# Side-chain replacements in a minibinder against an XRE-family regulator

A tryptophan on a loop marks the binding site on this target, a Staphylococcaceae transcriptional regulator containing an XRE-family helix-turn-helix domain. All structures and binding effects described here were predicted from computer-generated interfaces, and none was measured.

Target sequence: MSFSKRMKKARDNKKMTLAQLGKIIDKTEATVQRYESGSIKNLKNDTIVQIANALEVNPAYLMGWIDEPNTSEEENEHTKAIAAHIREDATEEEIKEIQKFIDYTFHNRNQ

Starting sequence of the 78-residue binder: SKERRKARKELFKVAKEFREAMEKYANDVDKRYAKAKEAAKKFDKIGEILGPDNPAFRLINYNALQIVWRLVKEREAQ

Predicted complex (target, then binder):
Amino acid sequence: MSFSKRMKKARDNKKMTLAQLGKIIDKTEATVQRYESGSIKNLKNDTIVQIANALEVNPAYLMGWIDEPNTSEEENEHTKAIAAHIREDATEEEIKEIQKFIDYTFHNRNQ
Amino acid sequence: SKERRKARKELFKVAKEFREAMEKYANDVDKRYAKAKEAAKKFDKIGEILGPDNPAFRLINYNALQIVWRLVKEREAQ
């Protein structure tokens, strides 16, 4: 499922119109429609966070990293699977930094 | 390509700097938020070069977005 389809599903679950979402994130209805149609390919991180916050979902759900909008435990297993894949091509220094970055993210999630 | 290899090196450099800033400013949510937004902009540019499906970029950007999202919520609670 694409970002655009996940975004539309989350918006439908909130029973929110394109215009209502646009008002919350300070974008036109036309711009929000373009996000949901896939017409805009390189959404910036700030925009992704704005949409996720407005729809009350974890941005990881919109990005396709977790299957449930607000669970944190699936993101740990997904992160571990990708980290294992990266180890085949990564330098020792890159592996260490990835591990530290994940550790920081995980340890700060429960506070 | 040379461009992608350079962007990969920059990815890990920015990730390290971001994590260190989060640790350095543990008691200052506004400073952590400012640093996180700076890093998120750099990751946007890096992602344009590596592509959104590059495994290292995806993993690092995912974790960065989690941190930014928590900081937004933490600041709203103040």

Binder helix 3 lay against that tryptophan, target W65. Helix 1 ran along the target helix bearing F101 and Y104, and helix 2 met target K44 and N45. Each mutant was made from the best design so far and compared with it. Replacements were carried forward only where stated.

## 1. V72T

Binder V72, in helix 3, only grazed target V49 and N53. The modeled complex suggested that V72T left binding about unchanged. Threonine, similar in shape but polar, grazed the same residues, so this marginal contact apparently tolerated a hydroxyl.

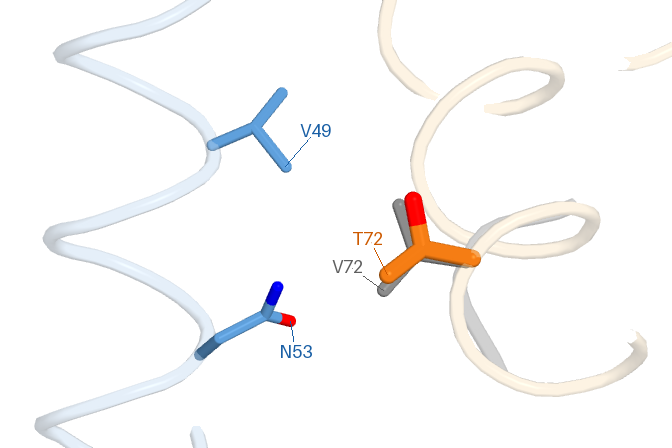
V72T beside target V49 and N53, with the old side chain gray, the new one orange and target residues blue. Throughout, dashed lines are the polar contacts of just the one model drawn; only those that persist from model to model count as bonds in the text.

## 2. K16S and M22F

In binder helix 1, K16 rested against target E97 and M22 against target Y104. Incorporating K16S and M22F was predicted to reduce affinity. Both new residues kept those partners, but binder A40 and D44 lost hydrogen bonds to target N45. Removing a positive charge near a glutamate may have contributed, although the two replacements were not separated.

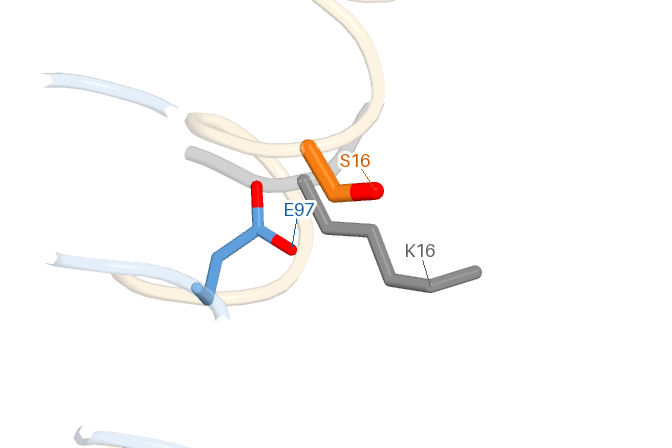
K16S beside target E97.

## 3. R58Y and R70K

In binder helix 3, R58 lay against target W65, while R70 touched target T105 and R109 and hydrogen-bonded to the T105 backbone. The R58Y/R70K mutant was expected to be less able to bind. The tyrosine hydrogen-bonded to target W65 and H78, and the lysine shifted to the backbone of target N108. These bonds brought no net benefit, and the contacts did not reveal which replacement was responsible.

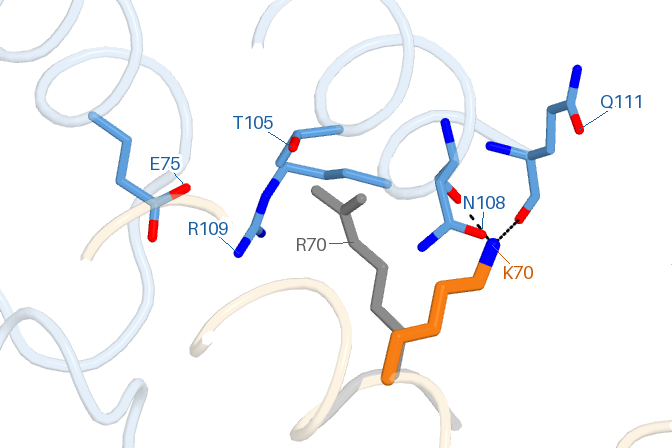
R70K near target T105, N108 and R109.

## 4. N27G

Binder N27 sat in a loop without steady target contact. Upon N27G, the complex was predicted to form about as readily. Glycine made no steady contact either, consistent with a position outside the interface.

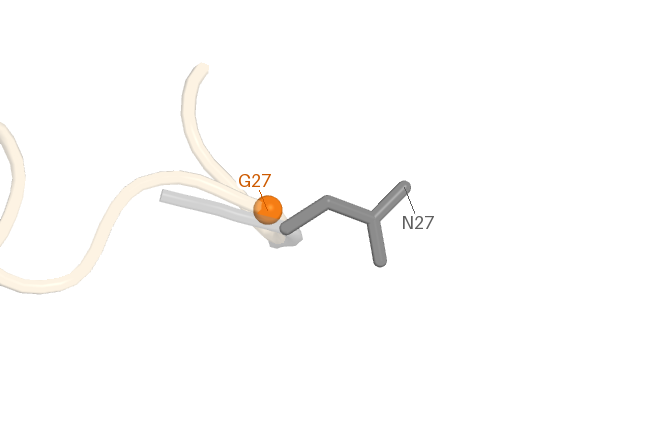
N27G, with no target residue close enough to draw.

## 5. R19D and E23F

In binder helix 1, R19 formed a salt bridge with target E97 and lay across target K100, F101 and Y104. Binder E23 also touched that tyrosine. Modeling suggested that R19D with E23F loosened binding. The aspartate touched only target A84, the phenylalanine found no steady partner, and binder N63 lost target T105. Losing the arginine's reach and charge was a plausible cause, though it was not tested alone.

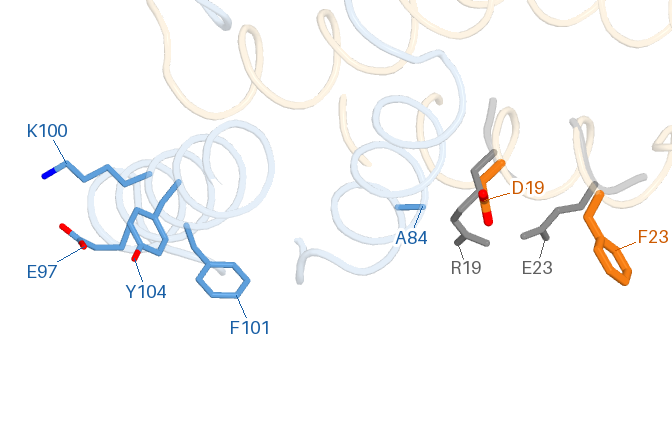
R19D and E23F with target A84, E97, K100, F101 and Y104.

## 6. A15L

Binder A15, in helix 1, barely reached target E97 and F101. A15L was predicted to make little difference to affinity. Leucine packed against both and against target I98, but binder F12 lost target E97, and binder R19 and E23 lost target Y104. The gains and losses probably offset each other.

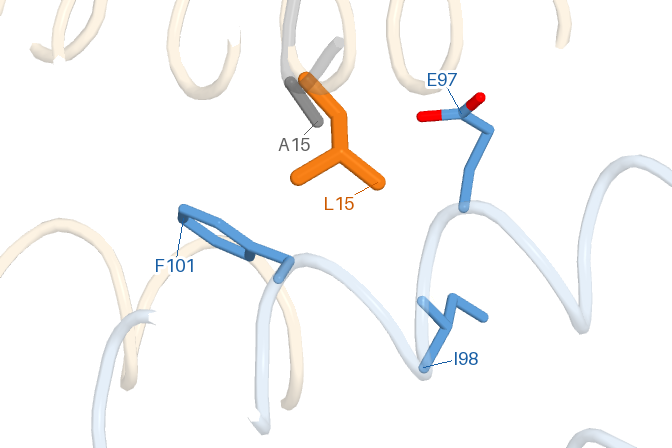
A15L beside target E97, I98 and F101.

## 7. F12I and L65H

Binder F12, in helix 1, covered target E94, E97 and I98, and binder L65, in helix 3, touched target N45. The F12I/L65H mutant was expected to be far less able to bind. No reliable bound arrangement emerged, so its contacts could not be assessed. Either removing the aromatic ring or replacing leucine with a polar residue could have disrupted packing.

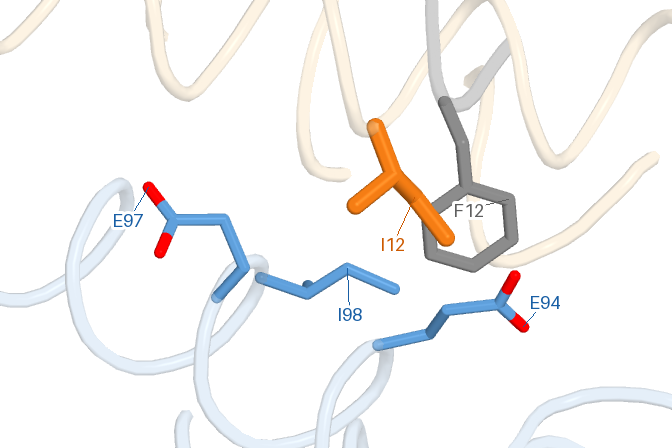
F12I with target E94, E97 and I98.

## 8. Y62W and N63V

In binder helix 3, Y62 touched target A60 and W65 and hydrogen-bonded to target E75. Binder N63 touched target F101 and hydrogen-bonded to target T105. Upon Y62W and N63V, the complex was predicted to form less readily. Both residues still packed against the target, but both hydrogen bonds disappeared. That loss or the tryptophan's bulk may have been responsible.

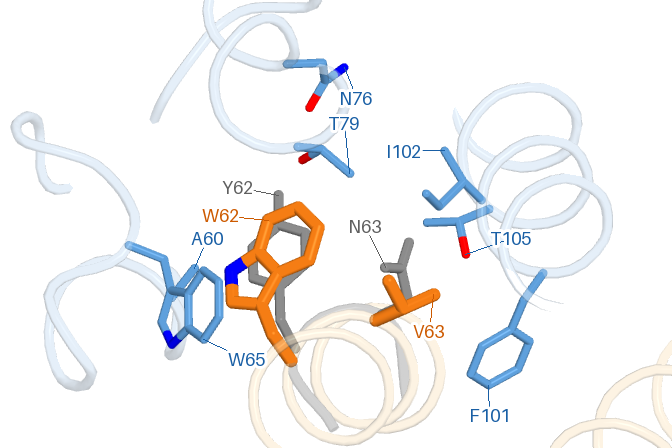
Y62W and N63V among target A60, W65, T79, F101 and T105.

## 9. D44N

Binder D44, in helix 2, touched target K44 and hydrogen-bonded to the side chain and backbone of target N45. The modeled complex suggested that D44N loosened binding. Asparagine barely reached these residues, and binder A40 also lost its bond to target N45. Because the two side chains are nearly the same size, the negative charge probably mattered here, next to a lysine.

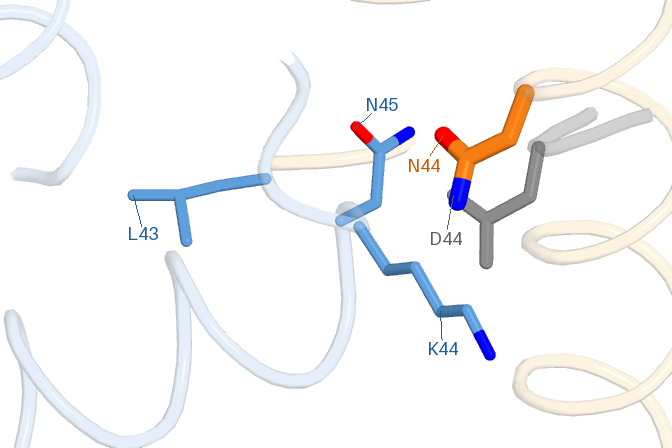
D44N near target L43, K44 and N45.

## 10. Q66E and E76Q

In binder helix 3, Q66 hydrogen-bonded to target N58 and E76 to target N53. Incorporating Q66E and E76Q was predicted to boost affinity, and this mutant became the best design so far. Both bonds were lost, but the new glutamate touched target T105 and formed a salt bridge with target R109. Binder Y62 shifted from target A60 to M63, and binder L65 gained target I48. The salt bridge was a likely contributor, although neither replacement was tested alone.

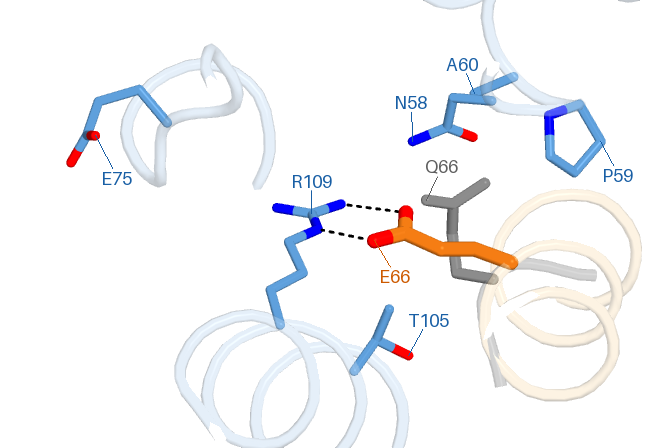
Q66E with target N58, E75, T105 and R109.

## 11. R8Q and F18Y

In binder helix 1, R8 formed a salt bridge with target E94, and F18 packed against target F101. The R8Q/F18Y mutant was expected to be less able to bind. Glutamine hydrogen-bonded to target E94 and the backbone of target D89, while tyrosine kept the aromatic contact. Neutral bonds may have substituted poorly for the charge pair, but the tyrosine could also have been responsible.

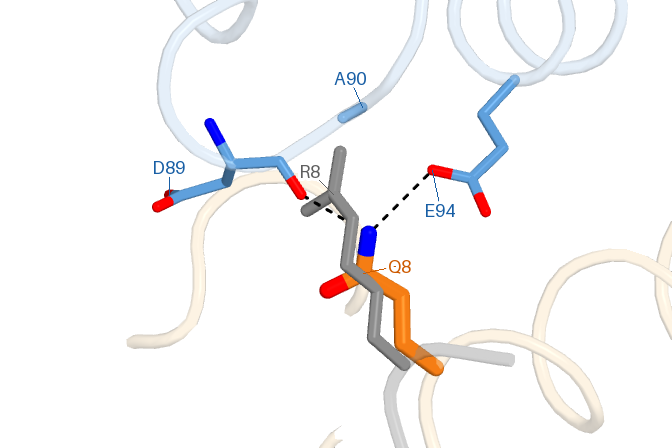
R8Q near target D89, A90 and E94.

## 12. F18Y

Binder F18, the neighbor of target F101, was next replaced alone. Upon F18Y, the complex was predicted to form less readily, so the preceding result need not have depended on R8Q. The ring still met target F101, and no lost contact explained the decline. The added hydroxyl may have been poorly accommodated in nonpolar surroundings.

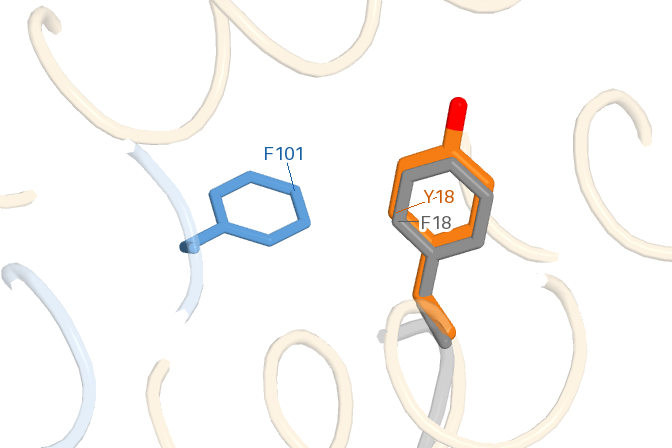
F18Y beside target F101.

## 13. Y62L

Binder Y62 now lay against target M63 and W65. Modeling suggested that Y62L tightened binding, and the mutant became the best design so far. Leucine kept both partners, so new contacts did not explain the gain. A compact nonpolar side chain may have fitted better, consistent with the decline of the earlier mutant carrying tryptophan here.

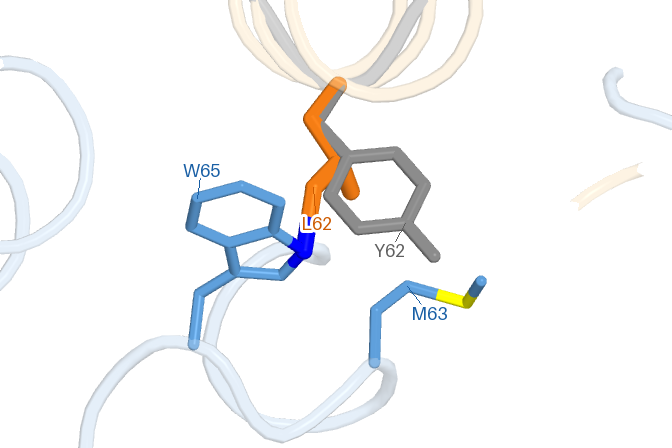
Y62L against target M63 and W65.

## 14. D44Q

Binder D44 still touched target K44 and hydrogen-bonded to target N45. Incorporating D44Q was predicted to reduce affinity sharply. The binder was not placed reliably on the target. Glutamine removes the charge, as asparagine did, and is also longer, which suggested that reach mattered too.

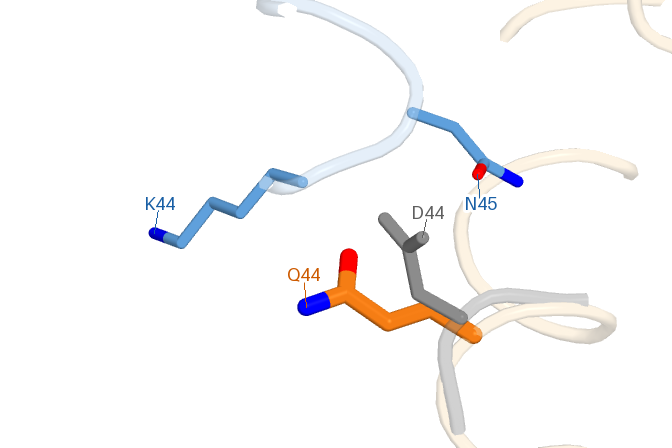
D44Q with target K44 and N45.

## 15. I67Y

Binder I67, in helix 3, packed against target Y104. The I67Y mutant was expected to be less able to bind. Tyrosine kept the contact and added a hydrogen bond to the same residue. The contacts therefore left the decline unexplained, although the larger ring may have been harder to accommodate.

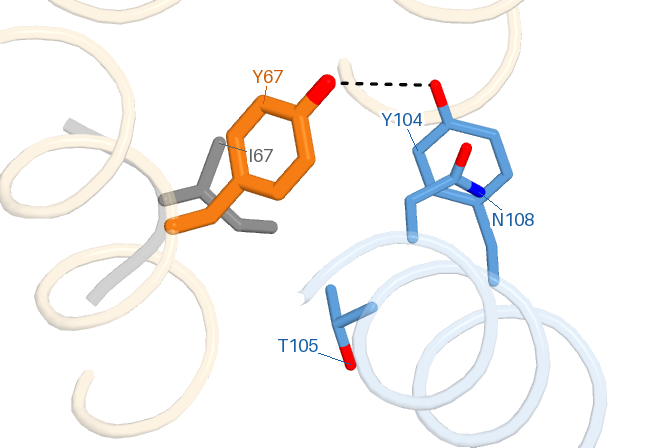
I67Y near target Y104, T105 and N108.

## 16. L65M

Binder L65 sat against target N45, I48 and P59. Upon L65M, the complex was predicted to form far less readily. Methionine kept these partners and reached target M63, while binder A40 and D44 lost hydrogen bonds to target N45. Leucine's branched shape may have seated this region better than a longer, flexible chain. The earlier mutant with histidine here had also fared very poorly.

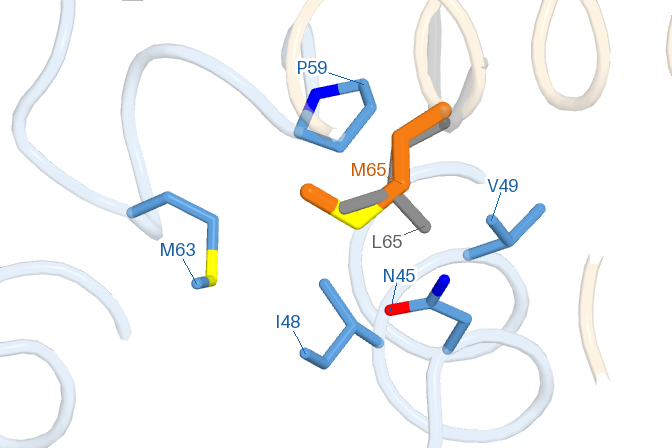
L65M among target N45, I48, P59 and M63.

## 17. F18H and D44E

Binder F18 packed against target F101, and binder D44 engaged target K44 and N45. The modeled complex suggested that F18H with D44E greatly loosened binding. Histidine kept its partner, but glutamate touched only target K44, and binder R19 and E23 lost target Y104. Glutamate may have been too long to bond to target N45 despite retaining the charge, though the polar histidine could have shared responsibility.

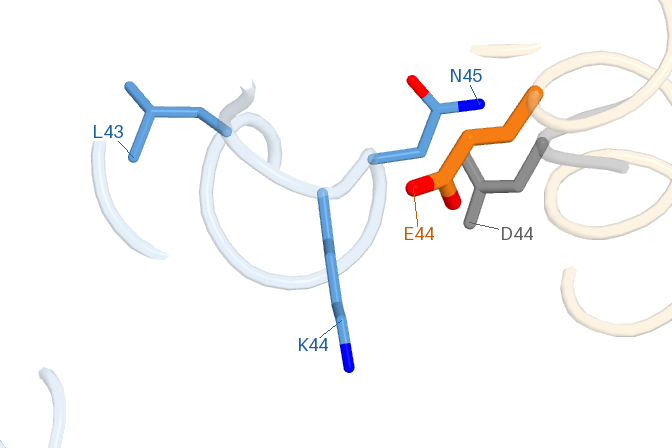
D44E near target L43, K44 and N45.

## 18. V68Y

Binder V68, in helix 3, touched target V49. Incorporating V68Y was predicted to boost affinity, and this mutant became the best design so far. Tyrosine kept that contact, extended over target D46 and hydrogen-bonded to it, a pairing that probably explained the gain. Binder A40 and D44 each lost a bond to target N45, although D44 retained its bond to the backbone. The same losses were thus unlikely to explain the L65M result by themselves.

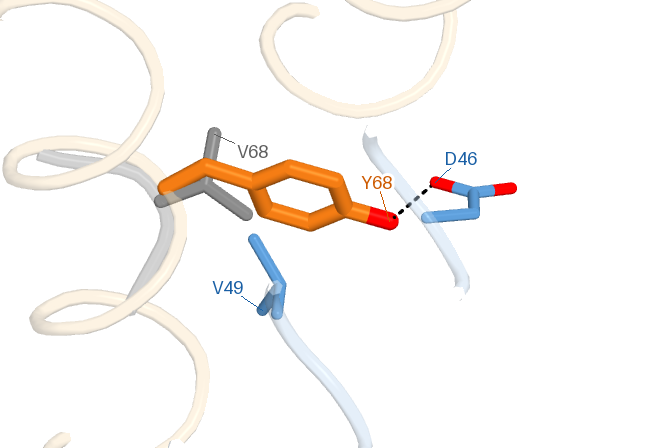
V68Y against target D46 and V49.

## 19. R58E

Binder R58 rested against target W65. The R58E mutant was expected to be about as able to bind. Glutamate hydrogen-bonded to target W65 and H78, and the bonds to target N45 returned, but binder R19 lost target Y104 and binder L59 lost target A83. These changes may have canceled, and a positive charge here appeared dispensable.

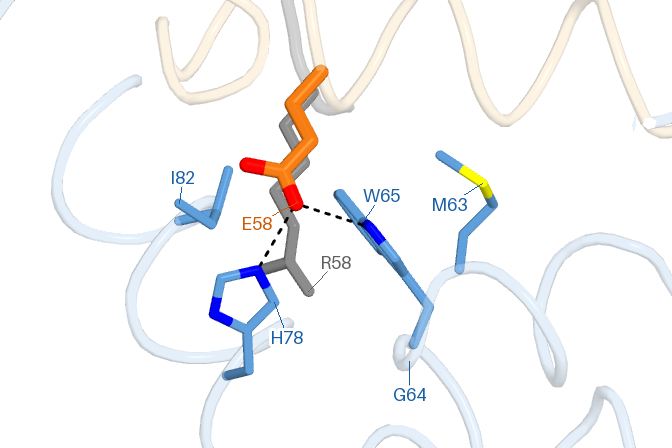
R58E near target W65, H78 and I82.

## Final design and preferences of the target

The best design overall was mutant 18, carrying Y62L, Q66E, V68Y and E76Q. It had a confidently modeled interface and was predicted to bind far better than the starting design.

Final sequence: SKERRKARKELFKVAKEFREAMEKYANDVDKRYAKAKEAAKKFDKIGEILGPDNPAFRLINLNALEIYWRLVKERQAQ

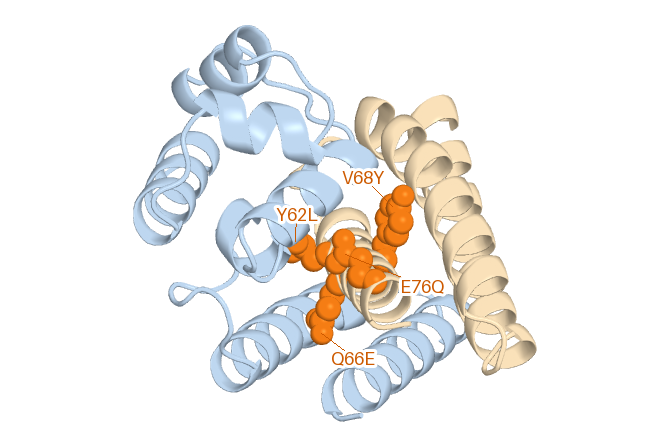
The final complex, with the target pale blue, the binder pale orange and side chains that differ from the start as orange spheres.

Binder helix 3 carried much of the interface. The predictions favored leucine at binder position 62, against target M63 and W65, and at position 65, against target N45, I48 and P59. They also favored binder Y68 reaching target D46, I67 beside target Y104 and, with E76Q present, E66 paired with target R109. Binder L59 and W69 packed broadly but were never varied.

In helix 2, the predictions favored a short, acidic aspartate at binder position 44, facing target K44 and N45. In helix 1, they favored the nonpolar ring of binder F18 against target F101. Binder R8, F12 and R19, along with N63 in helix 3, appeared worth keeping, although each was replaced only as part of a pair.

The predictions argued against neutral or longer side chains at binder position 44, polar rings at 18, methionine at 65 and tyrosine at 67. Binder positions 15, 27, 58 and 72 tolerated the single replacements tried, and additional contacts alone did not reliably improve predicted binding.